# Refining a minibinder against a RimI-like acetylase

Target, a ribosomal protein S18 acetylase RimI-like enzyme from Granulicella: MPFDEISLRRATVDDAPALSIVGAGTTLETFAGLVDGQSLLQHCEKNHSVAAYNNYLTTPDTQAWLAVMQPGNAPIGYILVTPPDLPLDDITPDDIELKRIYLFARFQGTGTGRLLMNKAVEIARESRKKRLLLGVNAENEQALSFYYRNGFTKAGVRKFQVGDTLCDDFILAHPL

Starting minibinder, 80 residues: MTLAEVLERNPEVLEEARRTGDIELLRRRLTALMGREVIIVPPDSDDDDDDDDAKVTVMYFDPDTGEYKGLNIRRKKLRN

A model of the two together, with the target as the first chain:
Amino acid sequence: MPFDEISLRRATVDDAPALSIVGAGTTLETFAGLVDGQSLLQHCEKNHSVAAYNNYLTTPDTQAWLAVMQPGNAPIGYILVTPPDLPLDDITPDDIELKRIYLFARFQGTGTGRLLMNKAVEIARESRKKRLLLGVNAENEQALSFYYRNGFTKAGVRKFQVGDTLCDDFILAHPL
Amino acid sequence: MTLAEVLERNPEVLEEARRTGDIELLRRRLTALMGREVIIVPPDSDDDDDDDDAKVTVMYFDPDTGEYKGLNIRRKKLRN
Repeated sequence: MPFDEISLRRATVDDAPALSIVGAGTTLETFAGLVDGQSLLQHCEKNHSVAAYNNYLTTPDTQAWLAVMQPGNAPIGYILVTPPDLPLDDITPDDIELKRIYLFARFQGTGTGRLLMNKAVEIARESRKKRLLLGVNAENEQALSFYYRNGFTKAGVRKFQVGDTLCDDFILAHPL
Repeated sequence: MTLAEVLERNPEVLEEARRTGDIELLRRRLTALMGREVIIVPPDSDDDDDDDDAKVTVMYFDPDTGEYKGLNIRRKKLRN
């Protein structure tokens, strides 16, 4: 086939194992070489476990969506949208966080990344939010470029713990 | 009937879209052949050159499964 057959769907608790694998996989692909490898492993074991995703999928005001491909709906990317947990002085109930957006590099430079971002914005608008927020490692130049192209601007900074490594992050905001 | 099956049965549709660069024509032809609305999701790159490596995503909503389904289509031909 001259095409990659993909689909985008909302995750349910039955998808926690798929999210665990794609979450850990995309995290390693993105941050190997930027963050200490043992810190990445600790982070994945804690934050990309089946239990961690099961907890997100059963939490109110929290959604995950998967991008999958044929054959067999292999997971290739995802988003996770949650209430905000960011150190900004001006957080309100009108804010929502794009906690994770990831897509394996093979599928970047297609419409799939924009489709995932558009879904996150749609979720925020359907929830009647005024601002979509995210945190991003300040050295992740590819992600920063993607977010700036999608209407985000810098709103602050934070320190973010990845295993035993303390990372410098930007906080970005997209007005809705 | 999937978008992949439609393109397999109607190979001239993709060939013409690649030759002309007319993505809207592709969307209209696929919508007609599918009998349902097909949308175009442009690449997430700022690169606006006509590089054959650029890809677009064509999608439709499948009410039977509740999923958005589609294809990532290379603008460049696979043969060469």

The site comprised the target's N-terminal segment and strand (Pro2 to Arg9), a loop (Gln108 to Gly111) leading into the helix bearing Arg114 and Leu115, and nearby Phe146 and Arg149. The binder's third strand paired with that target strand, while a binder loop lay beside the helix. All structures here were modeled, and every binding effect is a prediction, not a measurement.

## Design 1: L7R, K69P, L78M

In the starting binder, Leu7 rested on target Phe3, Lys69 lay against target Ser7, and Leu78 made no lasting contact. The design underperformed the start in silico. No reliable pose emerged, perhaps because proline disturbed the pairing strand or arginine suited the aromatic ring poorly.

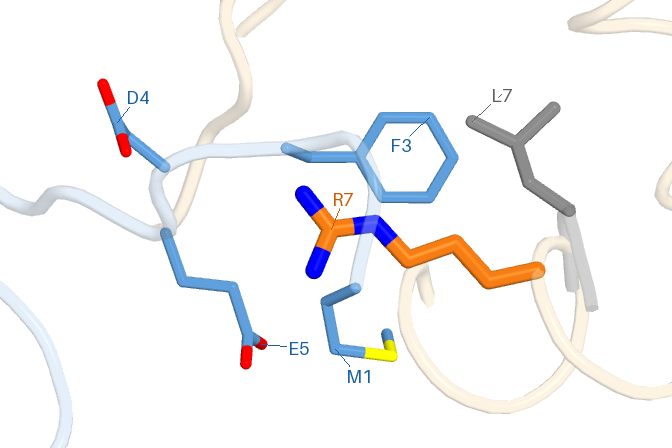
L7R, overlaid on the earlier pose near target Phe3 and Glu5, with the old side chain gray, the new orange and target residues blue. The close-ups each come from a single predicted structure, whose polar contacts are dashed; the text follows the consensus of the predictions, so the two can differ.

## Design 2: D46E, I73A

Binder Asp46 formed a salt bridge with target Arg149, and Ile73 grazed target Phe3. Predicted affinity decreased, and the start remained the running best. With the binding mode uncertain, neither the longer acid nor the smaller hydrophobe could be singled out.

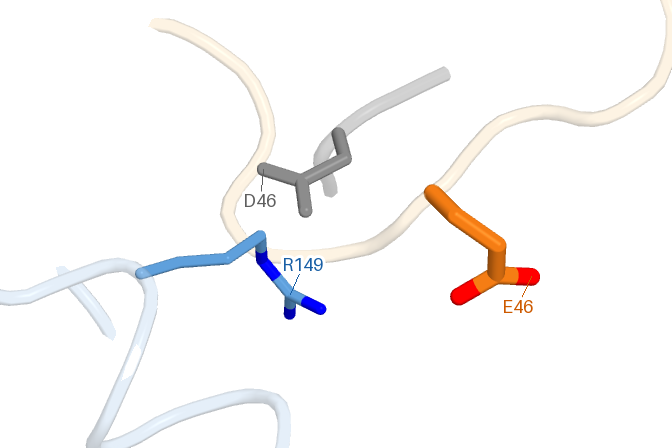
D46E beside target Arg149.

## Design 3: T57V, R74P

Binder Thr57 hydrogen-bonded to the backbone of target Gly111, while Arg74 only brushed target Pro2. This pair outperformed the start by a wide margin in silico and became the running best.

Val57 packed against target Ile6, Gly111 and Thr112. Pro74 settled on target Phe3, as did binder Ile73 and Lys77, although Leu7 lost that contact. Valine resembles threonine in shape but has no hydroxyl to bury, and proline stacks well on aromatic rings, so either may have helped.

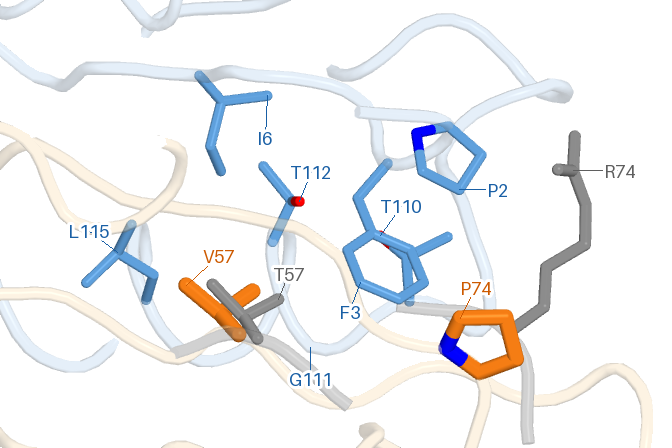
T57V and R74P with target Phe3, Ile6, Gly111 and Thr112.

## Design 4: A4V, P42Q, P43E

Binder Ala4 touched target Met1, Pro42 leaned on target Arg114, and Pro43 skimmed the target loop. Predicted affinity fell sharply below the running best. The complex could not be modeled with confidence; removing consecutive prolines may have loosened the binder loop.

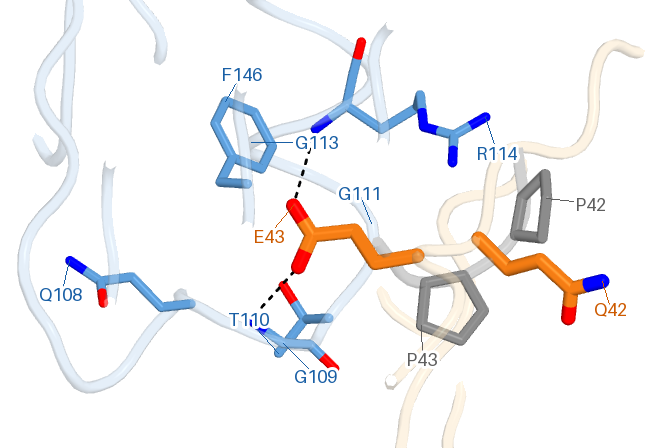
P42Q and P43E near target Gly109, Thr110 and Arg114.

## Design 5: P42I, D44W, M59I, G70Y

Binder Pro42 met target Arg114, and Asp44 formed salt bridges with target Arg114 and Arg149. Binder Met59 covered target Leu115, while Gly70 paired with the backbone of target Ile6. The design badly underperformed the running best in silico. Its placement was unresolved, but lost charge pairing and crowding at the paired strands were plausible causes.

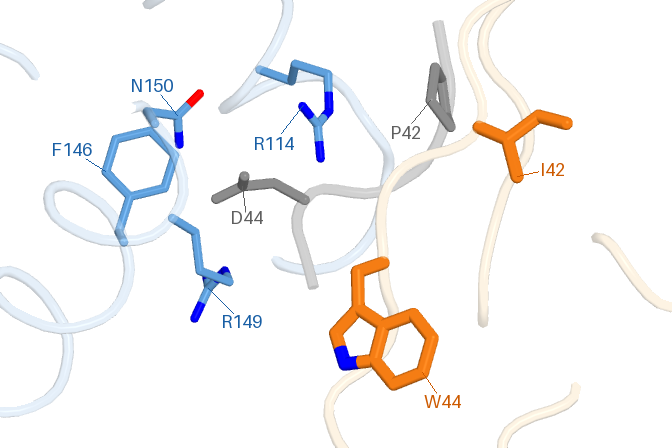
D44W and P42I overlaid on the earlier pose, near target Arg114, Phe146 and Arg149.

## Design 6: D44R, D48S, Y68F

Besides its salt bridges, binder Asp44 hydrogen-bonded to target Asn150; Asp48 had no regular partner. Binder Tyr68 paired with target Leu8, packed on target Trp65 and hydrogen-bonded to target Lys119. A large decrease in predicted affinity followed, with no dependable pose. Losing the tyrosine hydroxyl or reversing the charge near the target arginines could have contributed.

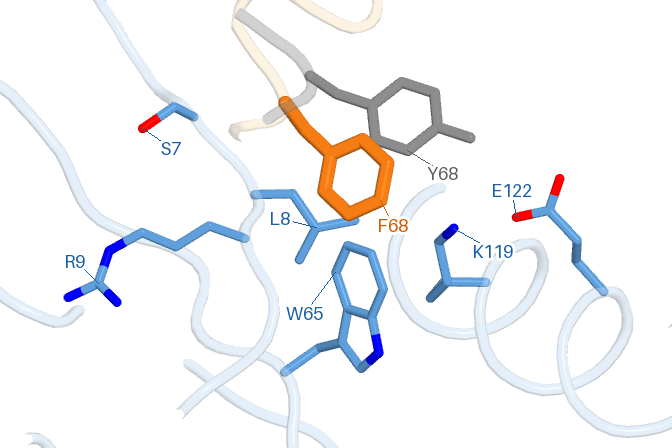
Y68F overlaid on the earlier pose, among target Leu8, Trp65 and Lys119.

## Design 7: D44E, E67D, N72F

Binder Asp44 still engaged the two target arginines, Glu67 lay on target Arg9, and Asn72 paired with the backbone of target Asp4 while touching target Ile6. Predicted affinity increased greatly, making this the running best.

Glu44 traded the salt bridges for hydrogen bonds to the target backbone from Gly109 to Gly113. Backbone NH groups at the start of a helix make a natural nest for a carboxylate, which the longer side chain apparently reached. Phe72 kept the strand pairing and packed among target Ile6, Met69, Phe107 and Thr110, while Asp67 stayed on target Arg9. The nest and the aromatic packing may both have contributed.

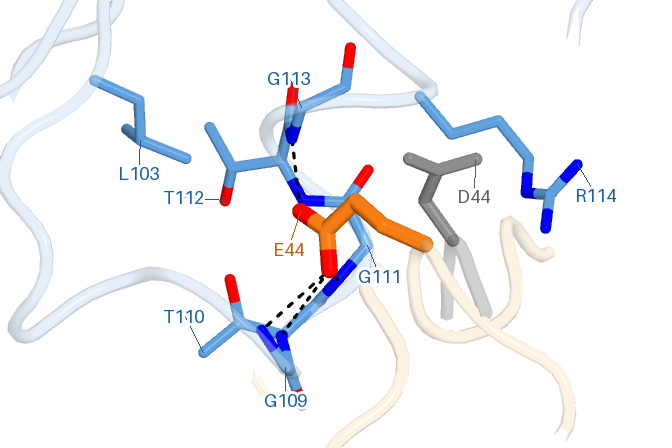
D44E with the target segment from Gly109 to Arg114.

## Design 8: K55E, K69R, I73M

Binder Lys55 made a salt bridge with target Asp4 and a backbone hydrogen bond with target Gly109. Binder Lys69 grazed the target strand, and Ile73 sat on target Phe3. In silico, the design greatly underperformed the running best.

Glu55 lost both polar interactions, whereas Arg69 and Met73 kept their predecessors' contacts. Repulsion from target Asp4 was a likely factor, though binder Tyr68 also left target Trp65.

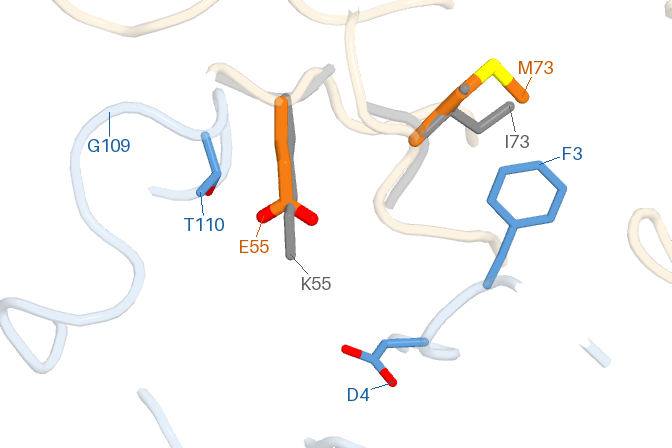
K55E and I73M with target Phe3, Asp4 and Thr110.

## Design 9: E44Q, K55R, G66P

Binder Glu44 occupied the backbone nest, Lys55 bridged to target Asp4, and Gly66 made no sustained contact. Predicted affinity dropped steeply. No convincing complex formed; a neutral amide may have suited the nest less well, or proline may have strained the binder's strand.

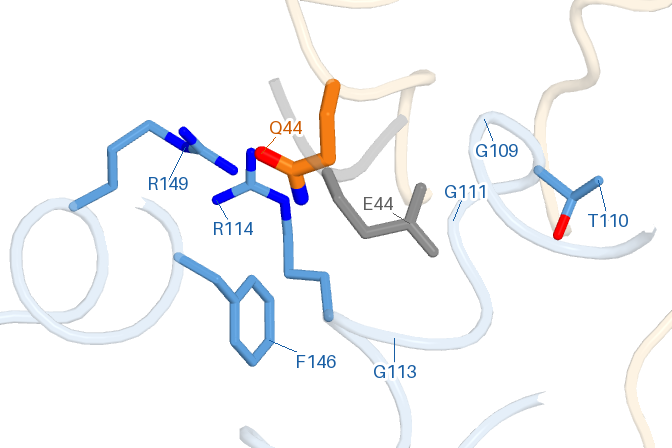
E44Q overlaid on the earlier pose, near target Gly109, Gly111 and Arg114.

## Design 10: A4Q, V41A, L71I, F72W

Binder Ala4 now lacked a steady partner, and Val41 touched target Gly111, Arg114 and Leu115. Binder Leu71 lay on target Phe3 and Glu5, and Phe72 occupied the pocket by target Ile6. The design outperformed the running best in silico and replaced it.

Trp72 extended the packing to target Asp4 and Ile76 and hydrogen-bonded to target Thr110 and Thr112. An indole, offering both a broad ring and an NH, seemed well matched to this partly polar pocket. However, Gln4 also gained contacts, packing on target Pro2 and Phe3 and bonding to the latter's backbone, so the credit could not be assigned. Ile71 kept the same partners, and Ala41 retained only target Gly111.

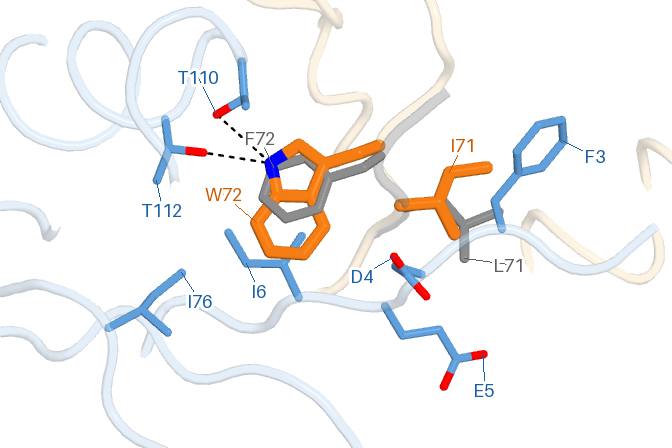
F72W and L71I with target Phe3, Ile6, Ile76, Thr110 and Thr112.

## Design 11: Q4N, P42Y, K55S, I71K

Binder Gln4 and Ile71 both met target Phe3, Pro42 held target Arg114, and Lys55 lay along target Gly109 and Thr110. These mutations decreased predicted affinity substantially. The pose was indeterminate, possibly reflecting a looser binder loop or a charge beside the target's aromatic ring.

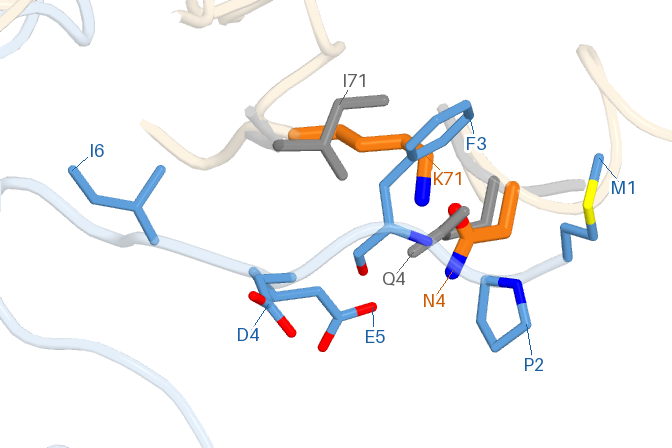
Q4N and I71K overlaid on the earlier pose, near target Pro2, Phe3 and Glu5.

## Design 12: A41L, E44H, V57M, M59P

Binder Ala41 touched target Gly111, Glu44 filled the nest, and Val57 and Met59 both packed on target Ile6 and Leu115. The result severely underperformed the running best in silico. No trustworthy pose was available, but proline in the binder's second strand could have disrupted the sheet carrying these contacts.

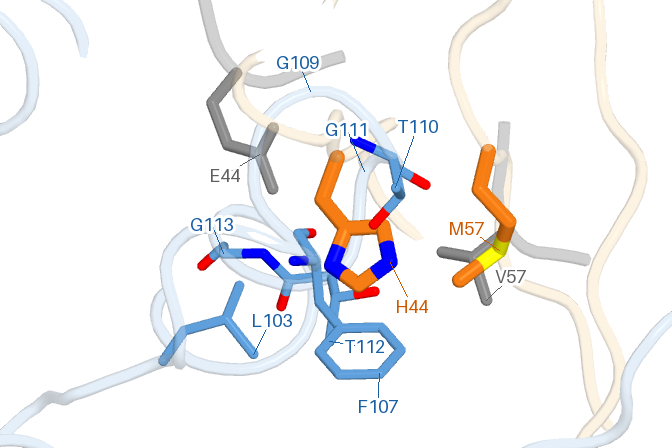
E44H and V57M overlaid on the earlier pose, near target Phe107, Thr110 and Gly111.

## Design 13: A41L, E44R, S45E, A54K

Binder Ala41 and Glu44 both contacted target Gly111, Ser45 brushed target Arg114 and Arg149, and Ala54 brushed target Gly109. Predicted affinity was essentially unchanged, and the running best stayed in place.

Leu41 packed on target Arg114 and Leu115, Lys54 remained peripheral, and neither Arg44 nor Glu45 held a contact. Binder Pro42 and Pro43 lost their hydrogen bonds to target Arg114. Leucine may have compensated, but the contacts did not fully explain why vacating the nest was tolerated.

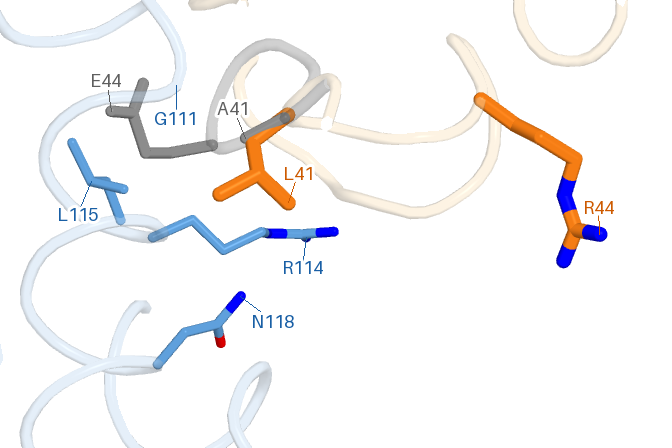
E44R and A41L by target Gly111, Arg114 and Leu115, with the old binder overlaid on the new pose.

## Design 14: L14D, E44D

Binder Leu14 packed on target Phe3, and Glu44 bonded to the target loop's backbone. This combination underperformed the running best in silico.

Asp14 left the ring. Asp44 kept contact with target Phe146 and Arg149 but missed the nest, and the neighboring prolines lost their bonds to target Arg114. Since the preceding design had tolerated similar loop losses, replacing the hydrophobic Leu14 may have mattered considerably.

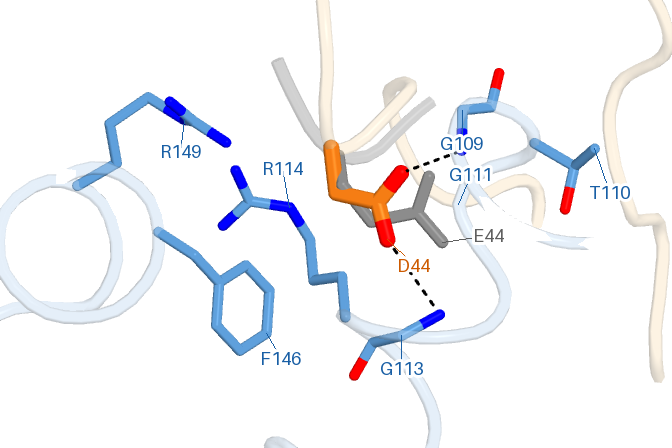
E44D near target Gly109, Gly111, Phe146 and Arg149.

## Design 15: Q4N, I71L

Binder Gln4 bonded to the backbone of target Phe3, and Ile71 touched target Phe3 and Glu5. The design matched the running best in silico without displacing it.

Asn4 preserved the hydrogen bond and added one to target Glu5, while Leu71 stayed on target Phe3. Binder Val57 and Met59 slipped off target Ile6. Both mutations conserved side-chain chemistry, which probably explained the tolerance.

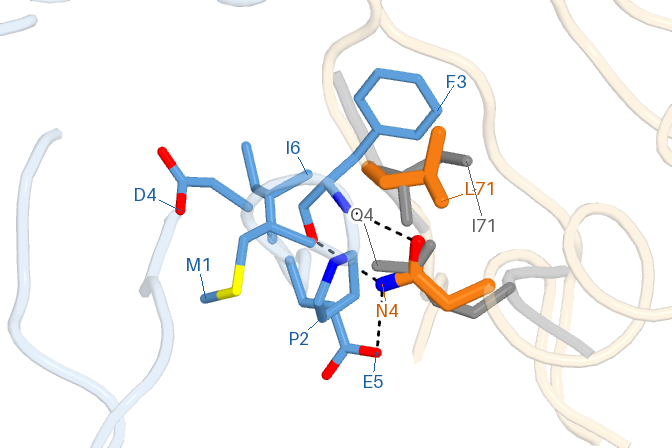
Q4N and I71L with target Pro2, Phe3 and Glu5.

## Design 16: E44S, D67S, K69F

Binder Glu44 sat in the nest, Asp67 rested on target Arg9, and Lys69 skimmed target Ile6 and Ser7. Predicted affinity decreased markedly. The binder found no well-defined position, perhaps because it had lost acids at two separate parts of the site.

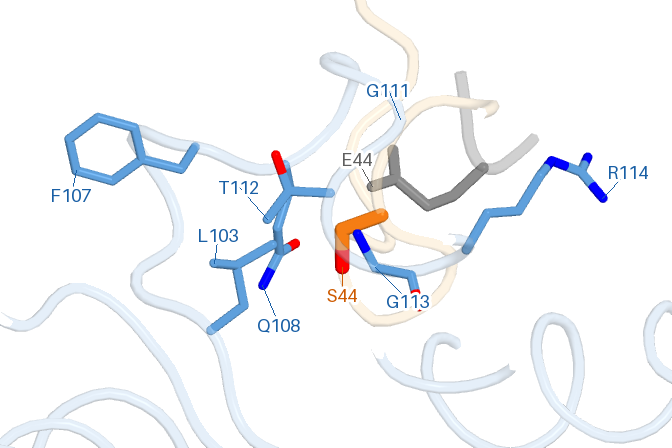
E44S overlaid on the earlier pose, near target Gly111, Thr112 and Gly113.

## Design 17: Q4H, W72I

Binder Gln4 engaged target Pro2 and Phe3, while Trp72 filled its pocket and bonded to both target threonines. In silico, the pair underperformed the running best by a large margin.

His4 touched only target Met1. Ile72 kept the strand pairing, but its packing shrank to target Ile6 and Thr110, and the threonine bonds vanished. An underfilled pocket was the likeliest cause, though the mutations were not tested separately.

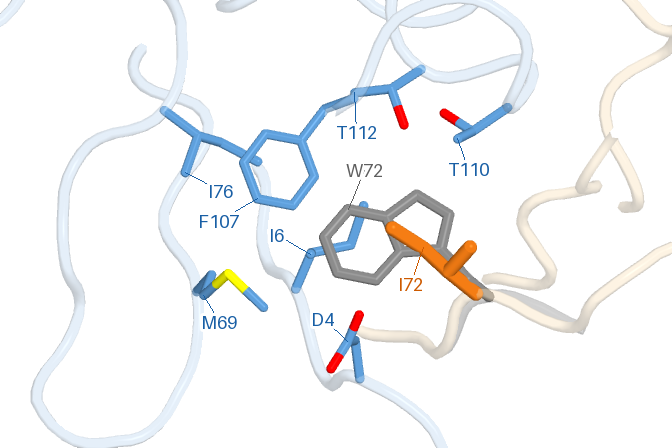
W72I among target Ile6, Met69, Ile76, Phe107 and Thr110.

## Design 18: A41W, K55H

Binder Ala41 faced target Gly111, and Lys55 made a backbone hydrogen bond with target Gly109. Predicted affinity suffered a large decrease. The arrangement remained uncertain, but tryptophan may have been too bulky for so close an approach.

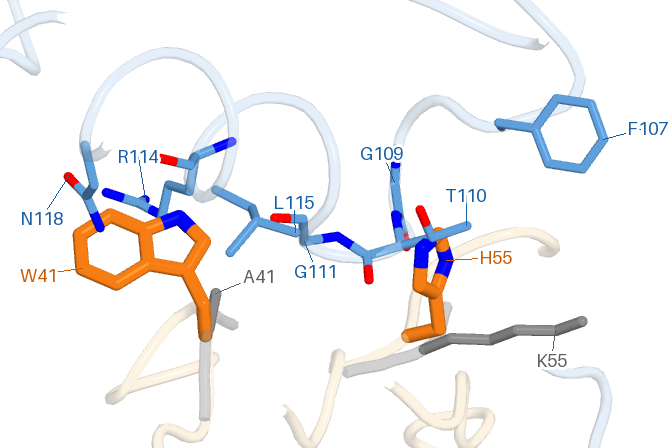
A41W and K55H overlaid on the earlier pose, near target Gly109, Gly111 and Arg114.

## What the target favors

Design 10 was the overall best, carrying A4Q, V41A, D44E, T57V, E67D, L71I, N72W and R74P. It far outperformed the start in silico, with a confidently modeled interface.

Final sequence: MTLQEVLERNPEVLEEARRTGDIELLRRRLTALMGREVIIAPPESDDDDDDDDAKVVVMYFDPDTGDYKGIWIPRKKLRN

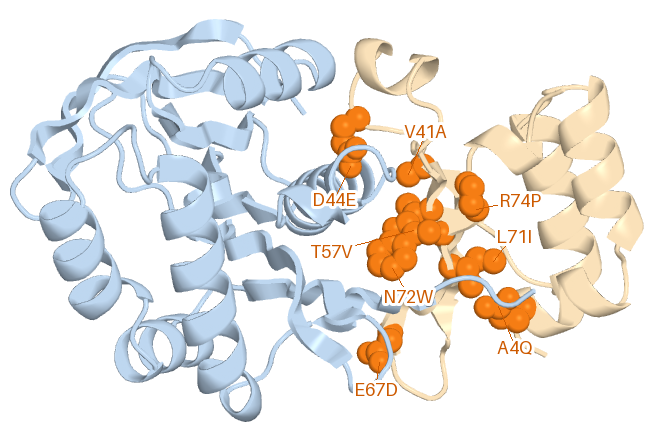
The final complex, with the target pale blue, the binder pale orange and mutated side chains as orange spheres.

Although mutations always came in groups, the predictions favored a consistent arrangement. Binder positions 68, 70 and 72 paired with the target strand, with Tyr68 reaching target Trp65 and Lys119 and a large aromatic at 72, preferably tryptophan, filling the pocket by target Ile6 and Phe107. Nonpolar side chains at binder positions 7, 14, 71, 73 and 74 surrounded target Phe3, supported by an amide at 4, while Val57 and Met59 covered target Ile6 and Leu115. Glutamate at binder position 44 suited the backbone nest, though one design managed without it.

The predictions argued against charged replacements around target Phe3, a smaller side chain at binder position 72, and prolines at 59, 66 or 69. Every design that replaced binder Pro42 or Lys55 also fared much worse, so both appeared worth keeping.